Target, an FeS cluster biogenesis domain-containing protein from a Candidatus Lokiarchaeota archaeon: MSITLTKSAKTYIQEHRIDSLLLDVDTIQEGCTAIYSPNLTVISHSSNSYLGSDTKYAEIIERKNLKLYISNRFVDTFGPRNEFHLDLKGFFDKILTLTNIETKTKNICKV

Starting antibody Fv: VH: QVQLVQSGGGVVQPGRSLKLSCLASGYSIEYNAFNWVKQRPGRGLEWIGRIIVVYDNTHYNQDFKDRFTISRDKSKNTLYLQMNSLRPEDTAVYYCARRDFFSLSDWGQGTLVTVSS VL: DIQMTQSPSTLSASVGDRVTITCKASENFPDELSWYQQKPGKAPKLLIYGTSNLDTGVPSRFSGSGSGTDFTLTISSLQPDDFATYYCGQHPNGSWTFGQGTKVEVK

Predicted complex (target, then binder):
Amino acid sequence: MSITLTKSAKTYIQEHRIDSLLLDVDTIQEGCTAIYSPNLTVISHSSNSYLGSDTKYAEIIERKNLKLYISNRFVDTFGPRNEFHLDLKGFFDKILTLTNIETKTKNICKV
Amino acid sequence: QVQLVQSGGGVVQPGRSLKLSCLASGYSIEYNAFNWVKQRPGRGLEWIGRIIVVYDNTHYNQDFKDRFTISRDKSKNTLYLQMNSLRPEDTAVYYCARRDFFSLSDWGQGTLVTVSS
Amino acid sequence: DIQMTQSPSTLSASVGDRVTITCKASENFPDELSWYQQKPGKAPKLLIYGTSNLDTGVPSRFSGSGSGTDFTLTISSLQPDDFATYYCGQHPNGSWTFGQGTKVEVK
Repeated sequence: MSITLTKSAKTYIQEHRIDSLLLDVDTIQEGCTAIYSPNLTVISHSSNSYLGSDTKYAEIIERKNLKLYISNRFVDTFGPRNEFHLDLKGFFDKILTLTNIETKTKNICKV
Repeated sequence: QVQLVQSGGGVVQPGRSLKLSCLASGYSIEYNAFNWVKQRPGRGLEWIGRIIVVYDNTHYNQDFKDRFTISRDKSKNTLYLQMNSLRPEDTAVYYCARRDFFSLSDWGQGTLVTVSS
Repeated sequence: DIQMTQSPSTLSASVGDRVTITCKASENFPDELSWYQQKPGKAPKLLIYGTSNLDTGVPSRFSGSGSGTDFTLTISSLQPDDFATYYCGQHPNGSWTFGQGTKVEVK
């Protein structure tokens, strides 16, 4: 199990004192297409209901003083993974991004 | 070709143990999640539990967690269901199934277990 | 725990009939629902995933719909191959819940 950070991601995490991230799924529906994307969010232990339930996580990975909480929904959507590559993306609004797992699409109408 | 091939069933006496096998072919089990499902004769589907292979992470239906254990052997590309302290109501067909995208997309052929004195 | 209730439990129908099977979840969960077909002596087979998406090779006479707690499987014109038992399933928080099944029988 490994978490690989680009320089910009590492700097951002250190500067914002981020110690925990949730890996989940963002879903967008455009017509007959559902688009599923990995979604990383910063977790506050005091306000995140995911930390209060062991049935909400497929796994918790700790590397380099960072905890990555992997949701069951992520595993359900993309399958389980053992390597996670994080980068800082965006020009004005910087966003921590998982870069080694592609979006998934499905036709949600009948064939 | 992707397949799940099951084995290890049979007739056993109450109180005994049995270990069921589920061999995956055409792909590695490592980056997959697998579920075991029970079906009593003439009855519906009952979920037993699942394993996420790469994490060795298991989660069970509370009705089974005291007597049943899910495991894997990555070198044999095989999933197992260990069933202990068997009872007559454990008489059923047992399925292994691979989970893909909110569904159980691939099912083994099923293994009959008969618990009878 | 989410409970899935299917109705009807048994349905008698003739070839050519429009068949509707419903599945009701005991609480709203944002995950997608799947439908399975099972013929005697066979393993269940995935029909529909994500509430409305047909699995590869499933005839277009099958359709799924619904949201929240209420879901429907429809067979627009029943064929001889469609006499089987149908199960809905949902995957809340890393576990599976199935409806009790609906047997579609020849009238």

The site includes the target's helical stretch from Asn72 to Thr77, the following loop from Pro80 to Asn82, strand residues Tyr36, Ala58 and Glu59, and the region from Lys104 to Val111. Antibody residues are marked heavy or light and numbered sequentially along each chain; all others are the target's. Every structure and outcome here is a model's prediction, not a measurement.

Problem: Light Asn53 rests against Ile108. What's the verdict on light N53L?

Solution: Favourable: predicted binding improves, and this becomes the working design. Leucine also packs on Ile108, although light Tyr49 loosens from Lys106. A hydrocarbon side chain probably suits isoleucine better than a polar amide does.

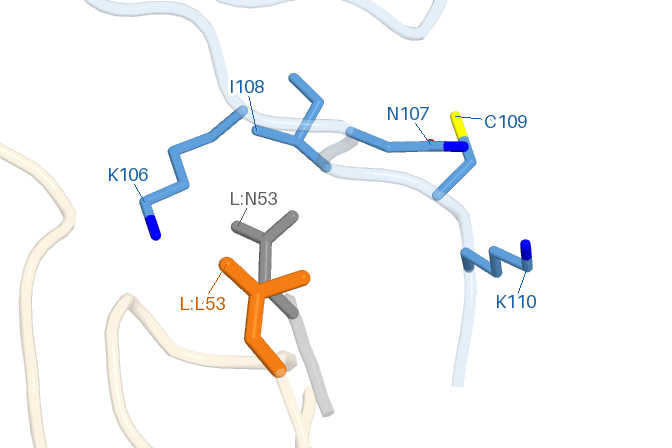
Light N53L near Lys106 and Ile108, with the old side chain gray, the new one orange and target residues blue. Throughout, dashed lines are the polar contacts of just the one model drawn; the description keeps to bonds found in a majority of the models.

Problem: Heavy Arg50 hydrogen-bonds to Asn72, and light Asn93 grazes Thr55 and Asn72. How does heavy R50K with light N93A stack up against the working design?

Solution: Behind it in predicted binding. Lysine keeps the hydrogen bond and alanine remains peripheral, but heavy Tyr31 stops packing on Asn82 and heavy Phe102 on Thr77. Neither substitution can be singled out.

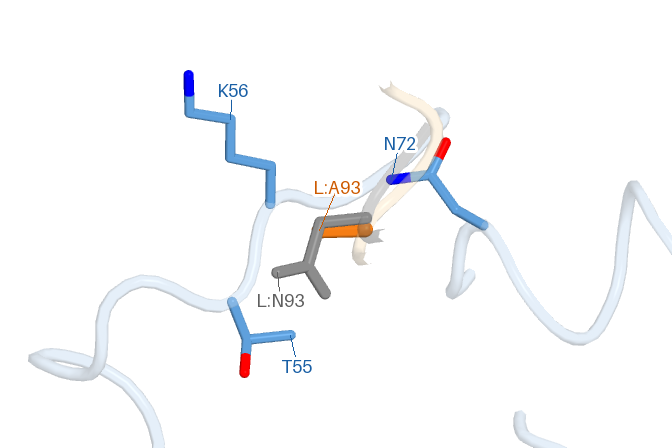
Light N93A near Thr55, Lys56 and Asn72.

Problem: Heavy Tyr55 packs on Met1, Glu59, Pro80 and Arg81 and hydrogen-bonds to the Arg81 backbone. Light Glu32 skims Tyr36. Would you keep heavy Y55T with light E32M, or drop it?

Solution: Drop it; predicted binding suffers badly. Threonine hydrogen-bonds to Glu59 but loses Pro80 and Arg81, methionine only brushes Arg73, and the antibody shifts. A short side chain probably cannot span the ring's space.

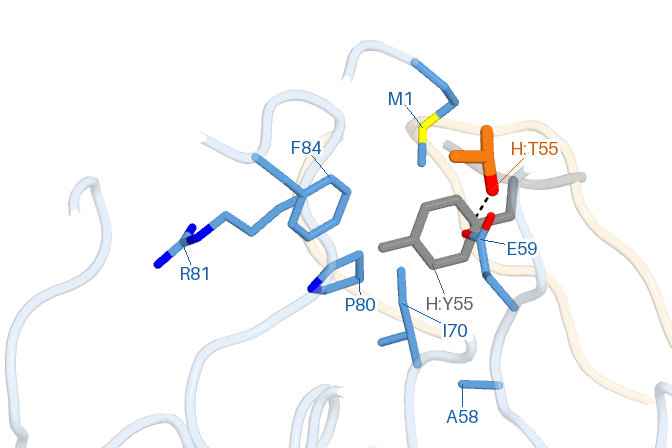
Heavy Y55T among Met1, Glu59, Pro80 and Arg81.

Problem: Heavy Ser105 has no steady contact, and light Asn93 lies at the edge of Thr55 and Asn72. Does heavy S105K with light N93D make a weaker or stronger partner?

Solution: Stronger, the model suggests, and both carry forward. Light Asp93 hydrogen-bonds to Asn72 through its own backbone, and heavy Arg99 gains bonds to the Val75 and Asp76 backbone. Heavy Lys105 stays clear of the target. Better loop placement may explain the shared gain.

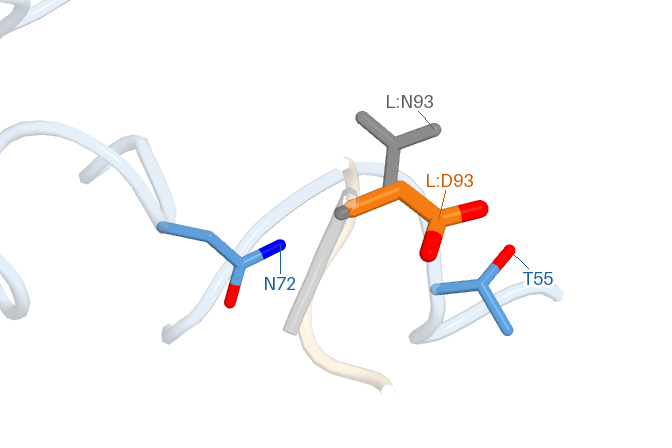
Light N93D beside Thr55 and Asn72.

Problem: Heavy Asn32 makes glancing contact with Pro80. What's the verdict on heavy N32S?

Solution: Unfavourable, with weaker predicted binding. Serine grazes Pro80 too, while heavy Asn57 loses a hydrogen bond to Glu59. The local contacts offer no clear explanation.

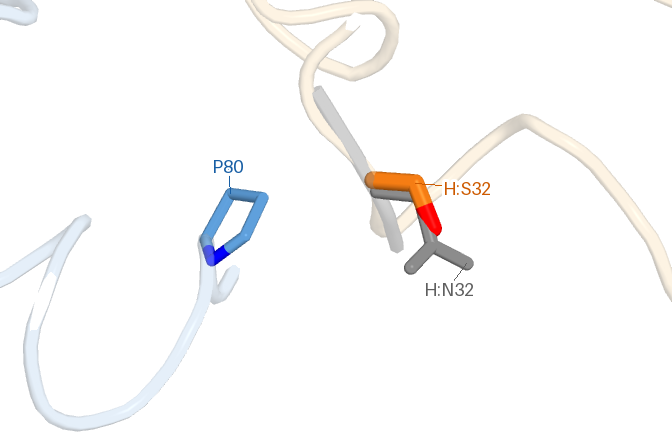
Heavy N32S beside Pro80.

Problem: Light Leu53 now lies against Lys106 and Ile108. How does light L53N compare with the working design?

Solution: Far behind it in modelled binding. Asparagine scarcely reaches Asn107 and Ile108, the antibody shifts, and heavy Phe102 leaves Thr77. Nonpolar packing here seems to steady the wider interface.

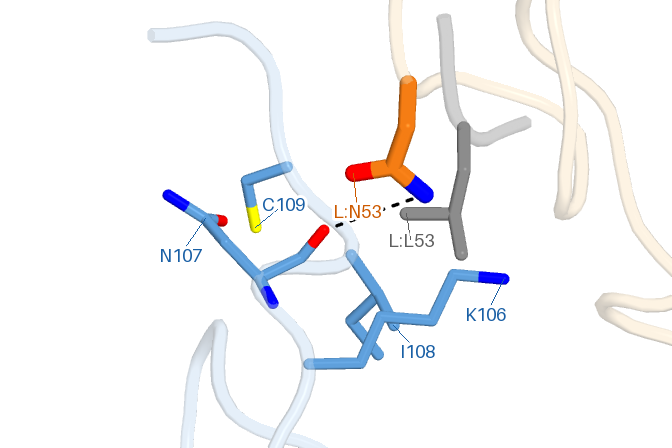
Light L53N near Lys106, Asn107 and Ile108.

Problem: Heavy Phe101 nestles among Tyr36, Thr77, Lys104 and Lys106, and light Tyr49 brushes Lys106. Would you keep or drop heavy F101E with light Y49D?

Solution: Drop it; predicted binding falls sharply. Glutamate forms salt bridges with Lys104 and Lys106, and aspartate with Lys106, but the ring's packing is gone. Exposed charge pairs compete with water and probably cannot repay that loss.

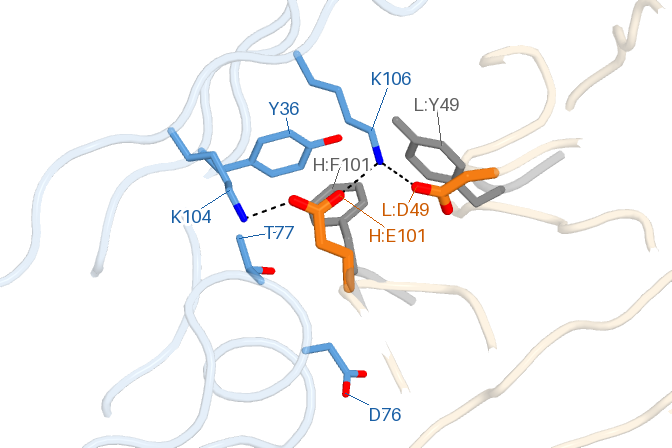
Heavy F101E and light Y49D near Tyr36, Thr77, Lys104 and Lys106.

Problem: Heavy Val54 skims Pro80 and Asn82, while heavy Asn57 hydrogen-bonds to Glu59 and the Ala58 backbone. Does heavy V54D with heavy N57V make a weaker or stronger partner?

Solution: Much weaker, by prediction, with no reliable placement on the target. Valine lacks asparagine's hydrogen-bonding amide, and aspartate may sit poorly beside proline; either could contribute.

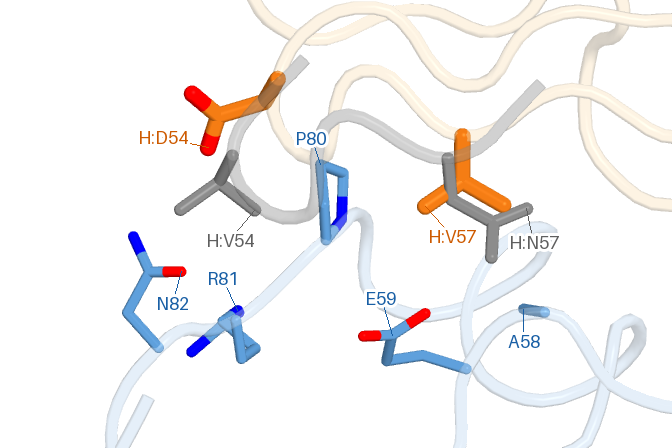
Heavy V54D and N57V with Ala58, Glu59, Pro80 and Asn82.

Problem: Heavy Thr58 has no lasting contact, while light His91 packs on and hydrogen-bonds to Asp76. What's the verdict on heavy T58H with light H91S?

Solution: Neutral. Predicted binding is about unchanged, and the working design stays. The new histidine makes no steady contact and serine hardly reaches Asp76, so light His91's bond seems dispensable in this pairing.

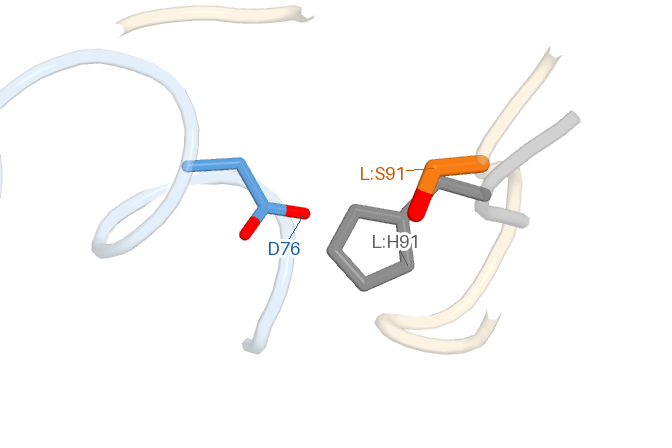
Light H91S beside Asp76.

Problem: Heavy Tyr55 spans Met1, Glu59, Pro80 and Arg81, and light Gly94 grazes Asn72. How does heavy Y55D with light G94A stack up?

Solution: Far behind in predicted binding, and the model finds no convincing arrangement. Aspartate removes the ring and could repel Glu59, though alanine might also strain a loop that had a flexible glycine.

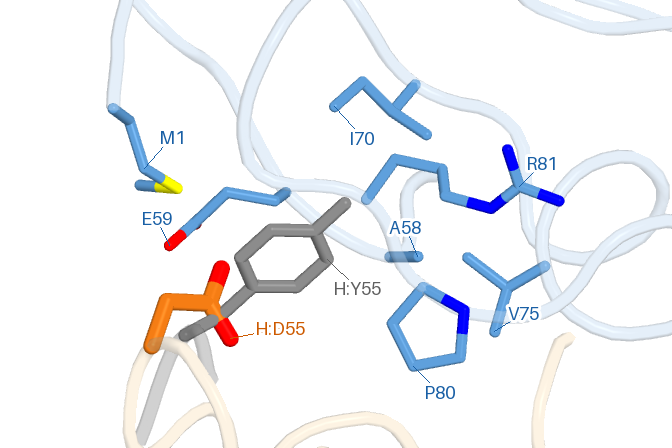
Heavy Y55D laid onto the earlier design's pose, near Met1, Glu59, Pro80 and Arg81.

Problem: Heavy Tyr31 packs on and hydrogen-bonds to Asn82. Heavy Arg99 packs on Asp76 and bonds to the Val75 and Asp76 backbone. Would you keep or drop heavy Y31D with heavy R99L?

Solution: Keep it; predicted binding improves, making this the working design. Aspartate only grazes Pro80, and leucine packs on Asp76 without arginine's bonds. However, heavy Phe101 gains a backbone-to-backbone hydrogen bond with Asp76, and light Tyr49 packs on and bonds to Lys106. The pair may let these neighbours settle more closely.

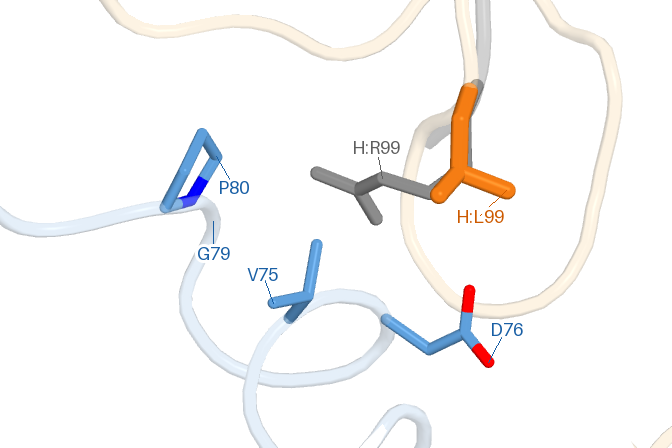
Heavy R99L near Val75, Asp76 and Pro80.

Problem: Heavy Asn32 still brushes Pro80. In this new background, does heavy N32S make a weaker or stronger partner?

Solution: Apparently neither, by prediction, so asparagine stays. Serine makes the same faint contact. Its earlier cost seems to depend on the surrounding residues.

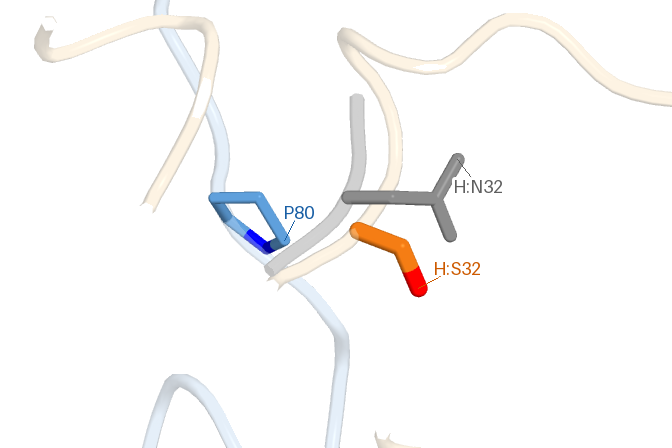
Heavy N32S next to Pro80.

Problem: Light Leu53 still packs on Lys106 and Ile108. What's the verdict on light L53N now?

Solution: Very unfavourable, with much weaker predicted binding. Asparagine hydrogen-bonds to the Asn107 backbone, but leucine's packing disappears and light Tyr49 releases Lys106. New polar contacts appear to be a poor trade here.

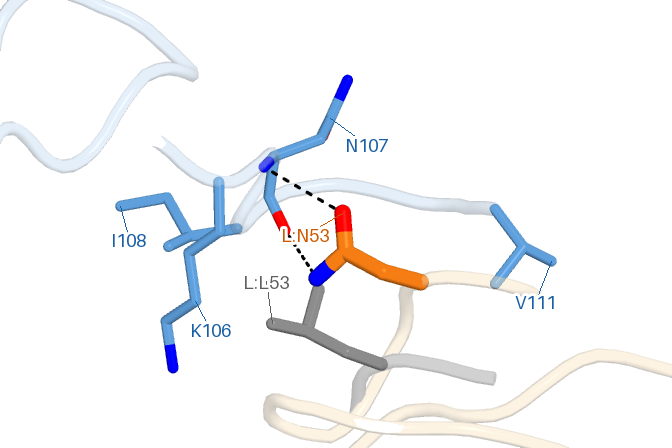
Light L53N with Lys106, Asn107, Ile108 and Val111.

Problem: Heavy Tyr55 reaches from Met1 and Glu59 to Pro80 and the Arg81 backbone, and light Leu53 covers Lys106 and Ile108. How does heavy Y55F with light L53N compare with the working design?

Solution: Far behind it in computed binding. Phenylalanine loses Arg81 but packs on Met1, Ala58, Glu59, Ile70 and Pro80, while asparagine merely skims Lys106 and Asn107. Light L53N does comparable harm alone, making it the likely cause.

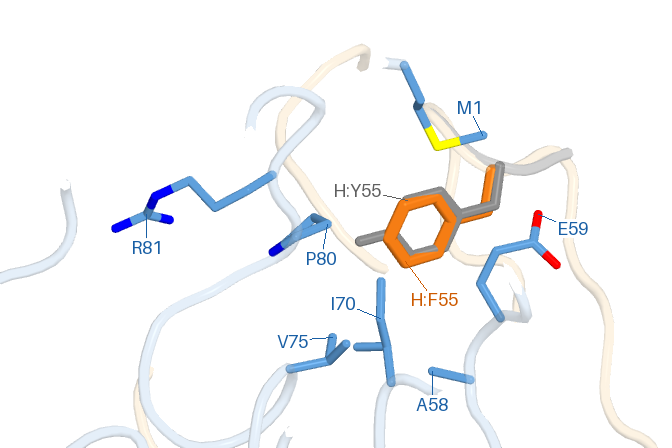
Heavy Y55F among Met1, Ala58, Glu59, Ile70 and Pro80.

Problem: Heavy Tyr55 has the same packing and Arg81 bond, and light Glu32 grazes Arg73. Would you keep or drop heavy Y55F with light E32Y?

Solution: Either way; predicted binding hardly shifts, and the working design stays. Phenylalanine packs on Met1, Glu59, Ile70 and Pro80, and the new tyrosine hydrogen-bonds to Tyr36. The ring at heavy 55 seems more important than its hydroxyl, although light Tyr32 could be compensating.

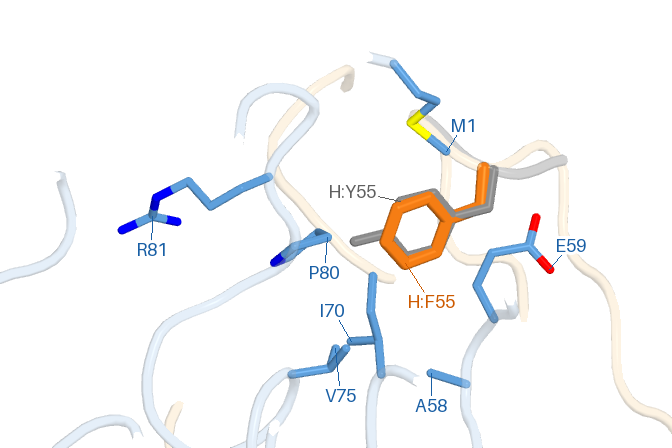
Heavy Y55F near Met1, Glu59, Ile70, Pro80 and Arg81.

Problem: Heavy Ala33 skims Pro80. Heavy Phe101 packs on Tyr36, Thr77, Lys104 and Lys106 and shares a backbone bond with Asp76. Does heavy A33G with heavy F101P make a weaker or stronger partner?

Solution: Far weaker, the model suggests, with no dependable bound position. Proline lacks both the aromatic ring and a backbone NH, and glycine adds flexibility; either substitution could unsettle the loops.

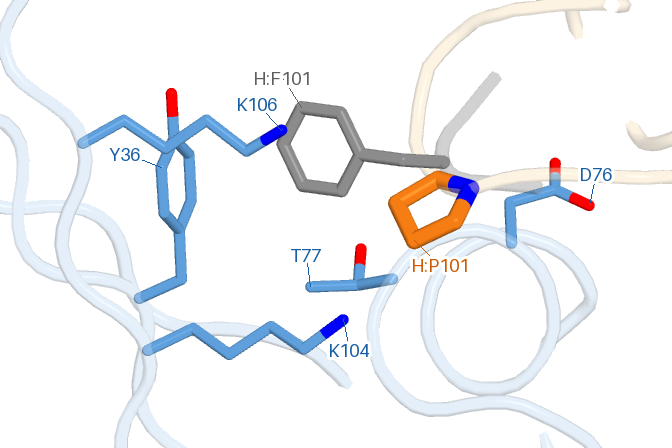
Heavy F101P with Tyr36, Asp76, Thr77, Lys104 and Lys106.

Problem: Heavy Val54 packs on Pro80 and Asn82, and light Tyr49 packs on and hydrogen-bonds to Lys106. What's the verdict on heavy V54K with light Y49W?

Solution: Unfavourable, with weaker predicted binding. Lysine adds contact with Arg81, bringing like charges together. Tryptophan packs on Lys106 without the hydrogen bond, and light Leu53 loses that residue. Either effect could account for the decline.

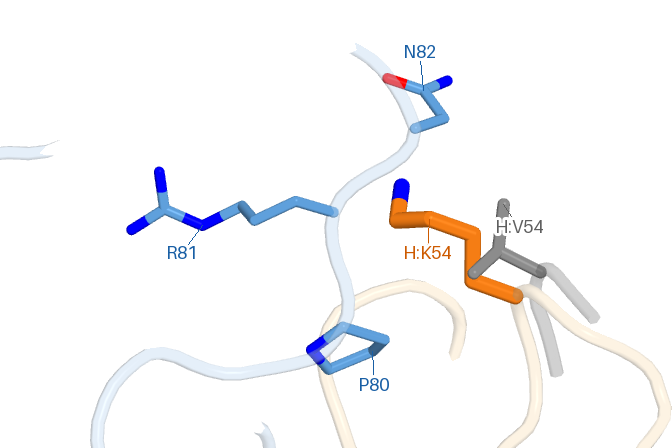
Heavy V54K beside Pro80, Arg81 and Asn82.

The best design carries heavy Y31D, R99L and S105K with light N53L and N93D. It is predicted to bind far better than the start, with a confidently modelled interface.

Final sequence: VH: QVQLVQSGGGVVQPGRSLKLSCLASGYSIEDNAFNWVKQRPGRGLEWIGRIIVVYDNTHYNQDFKDRFTISRDKSKNTLYLQMNSLRPEDTAVYYCARLDFFSLKDWGQGTLVTVSS VL: DIQMTQSPSTLSASVGDRVTITCKASENFPDELSWYQQKPGKAPKLLIYGTSLLDTGVPSRFSGSGSGTDFTLTISSLQPDDFATYYCGQHPDGSWTFGQGTKVEVK

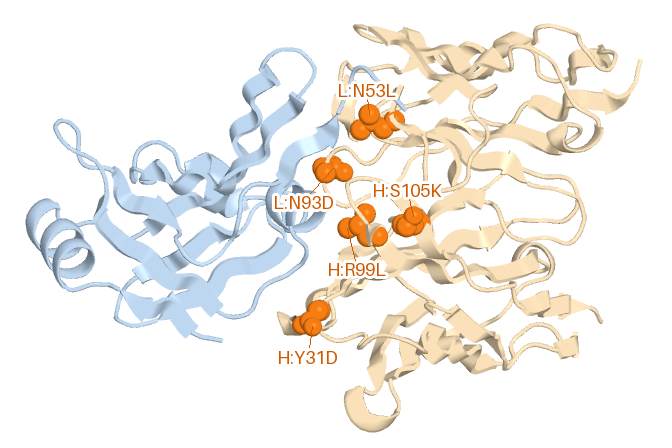
The final complex, target pale blue and antibody pale orange, with side chains that differ from the start as orange spheres.

The predictions most clearly favour a nonpolar side chain, leucine, at light 53 against Lys106 and Ile108. With less certainty, because these substitutions come in pairs, they favour an aromatic ring at heavy 55 between Met1, Glu59 and Pro80, and another at heavy 101 among Tyr36, Thr77, Lys104 and Lys106. Around these, the best design keeps nonpolar packing from heavy Ile52 and Val54 on Pro80, and from heavy Leu99 and Phe102 on Asp76. Its hydrogen bonds include heavy Arg50 to Asn72, heavy Asn57 to the Ala58 backbone and light Tyr49 to Lys106.

The predictions argue against asparagine at light 53, small or acidic residues at heavy 55, glutamate or proline at heavy 101, and possibly any charge at heavy 54. Even beside charged target residues, they tend to favour close packing over added salt bridges.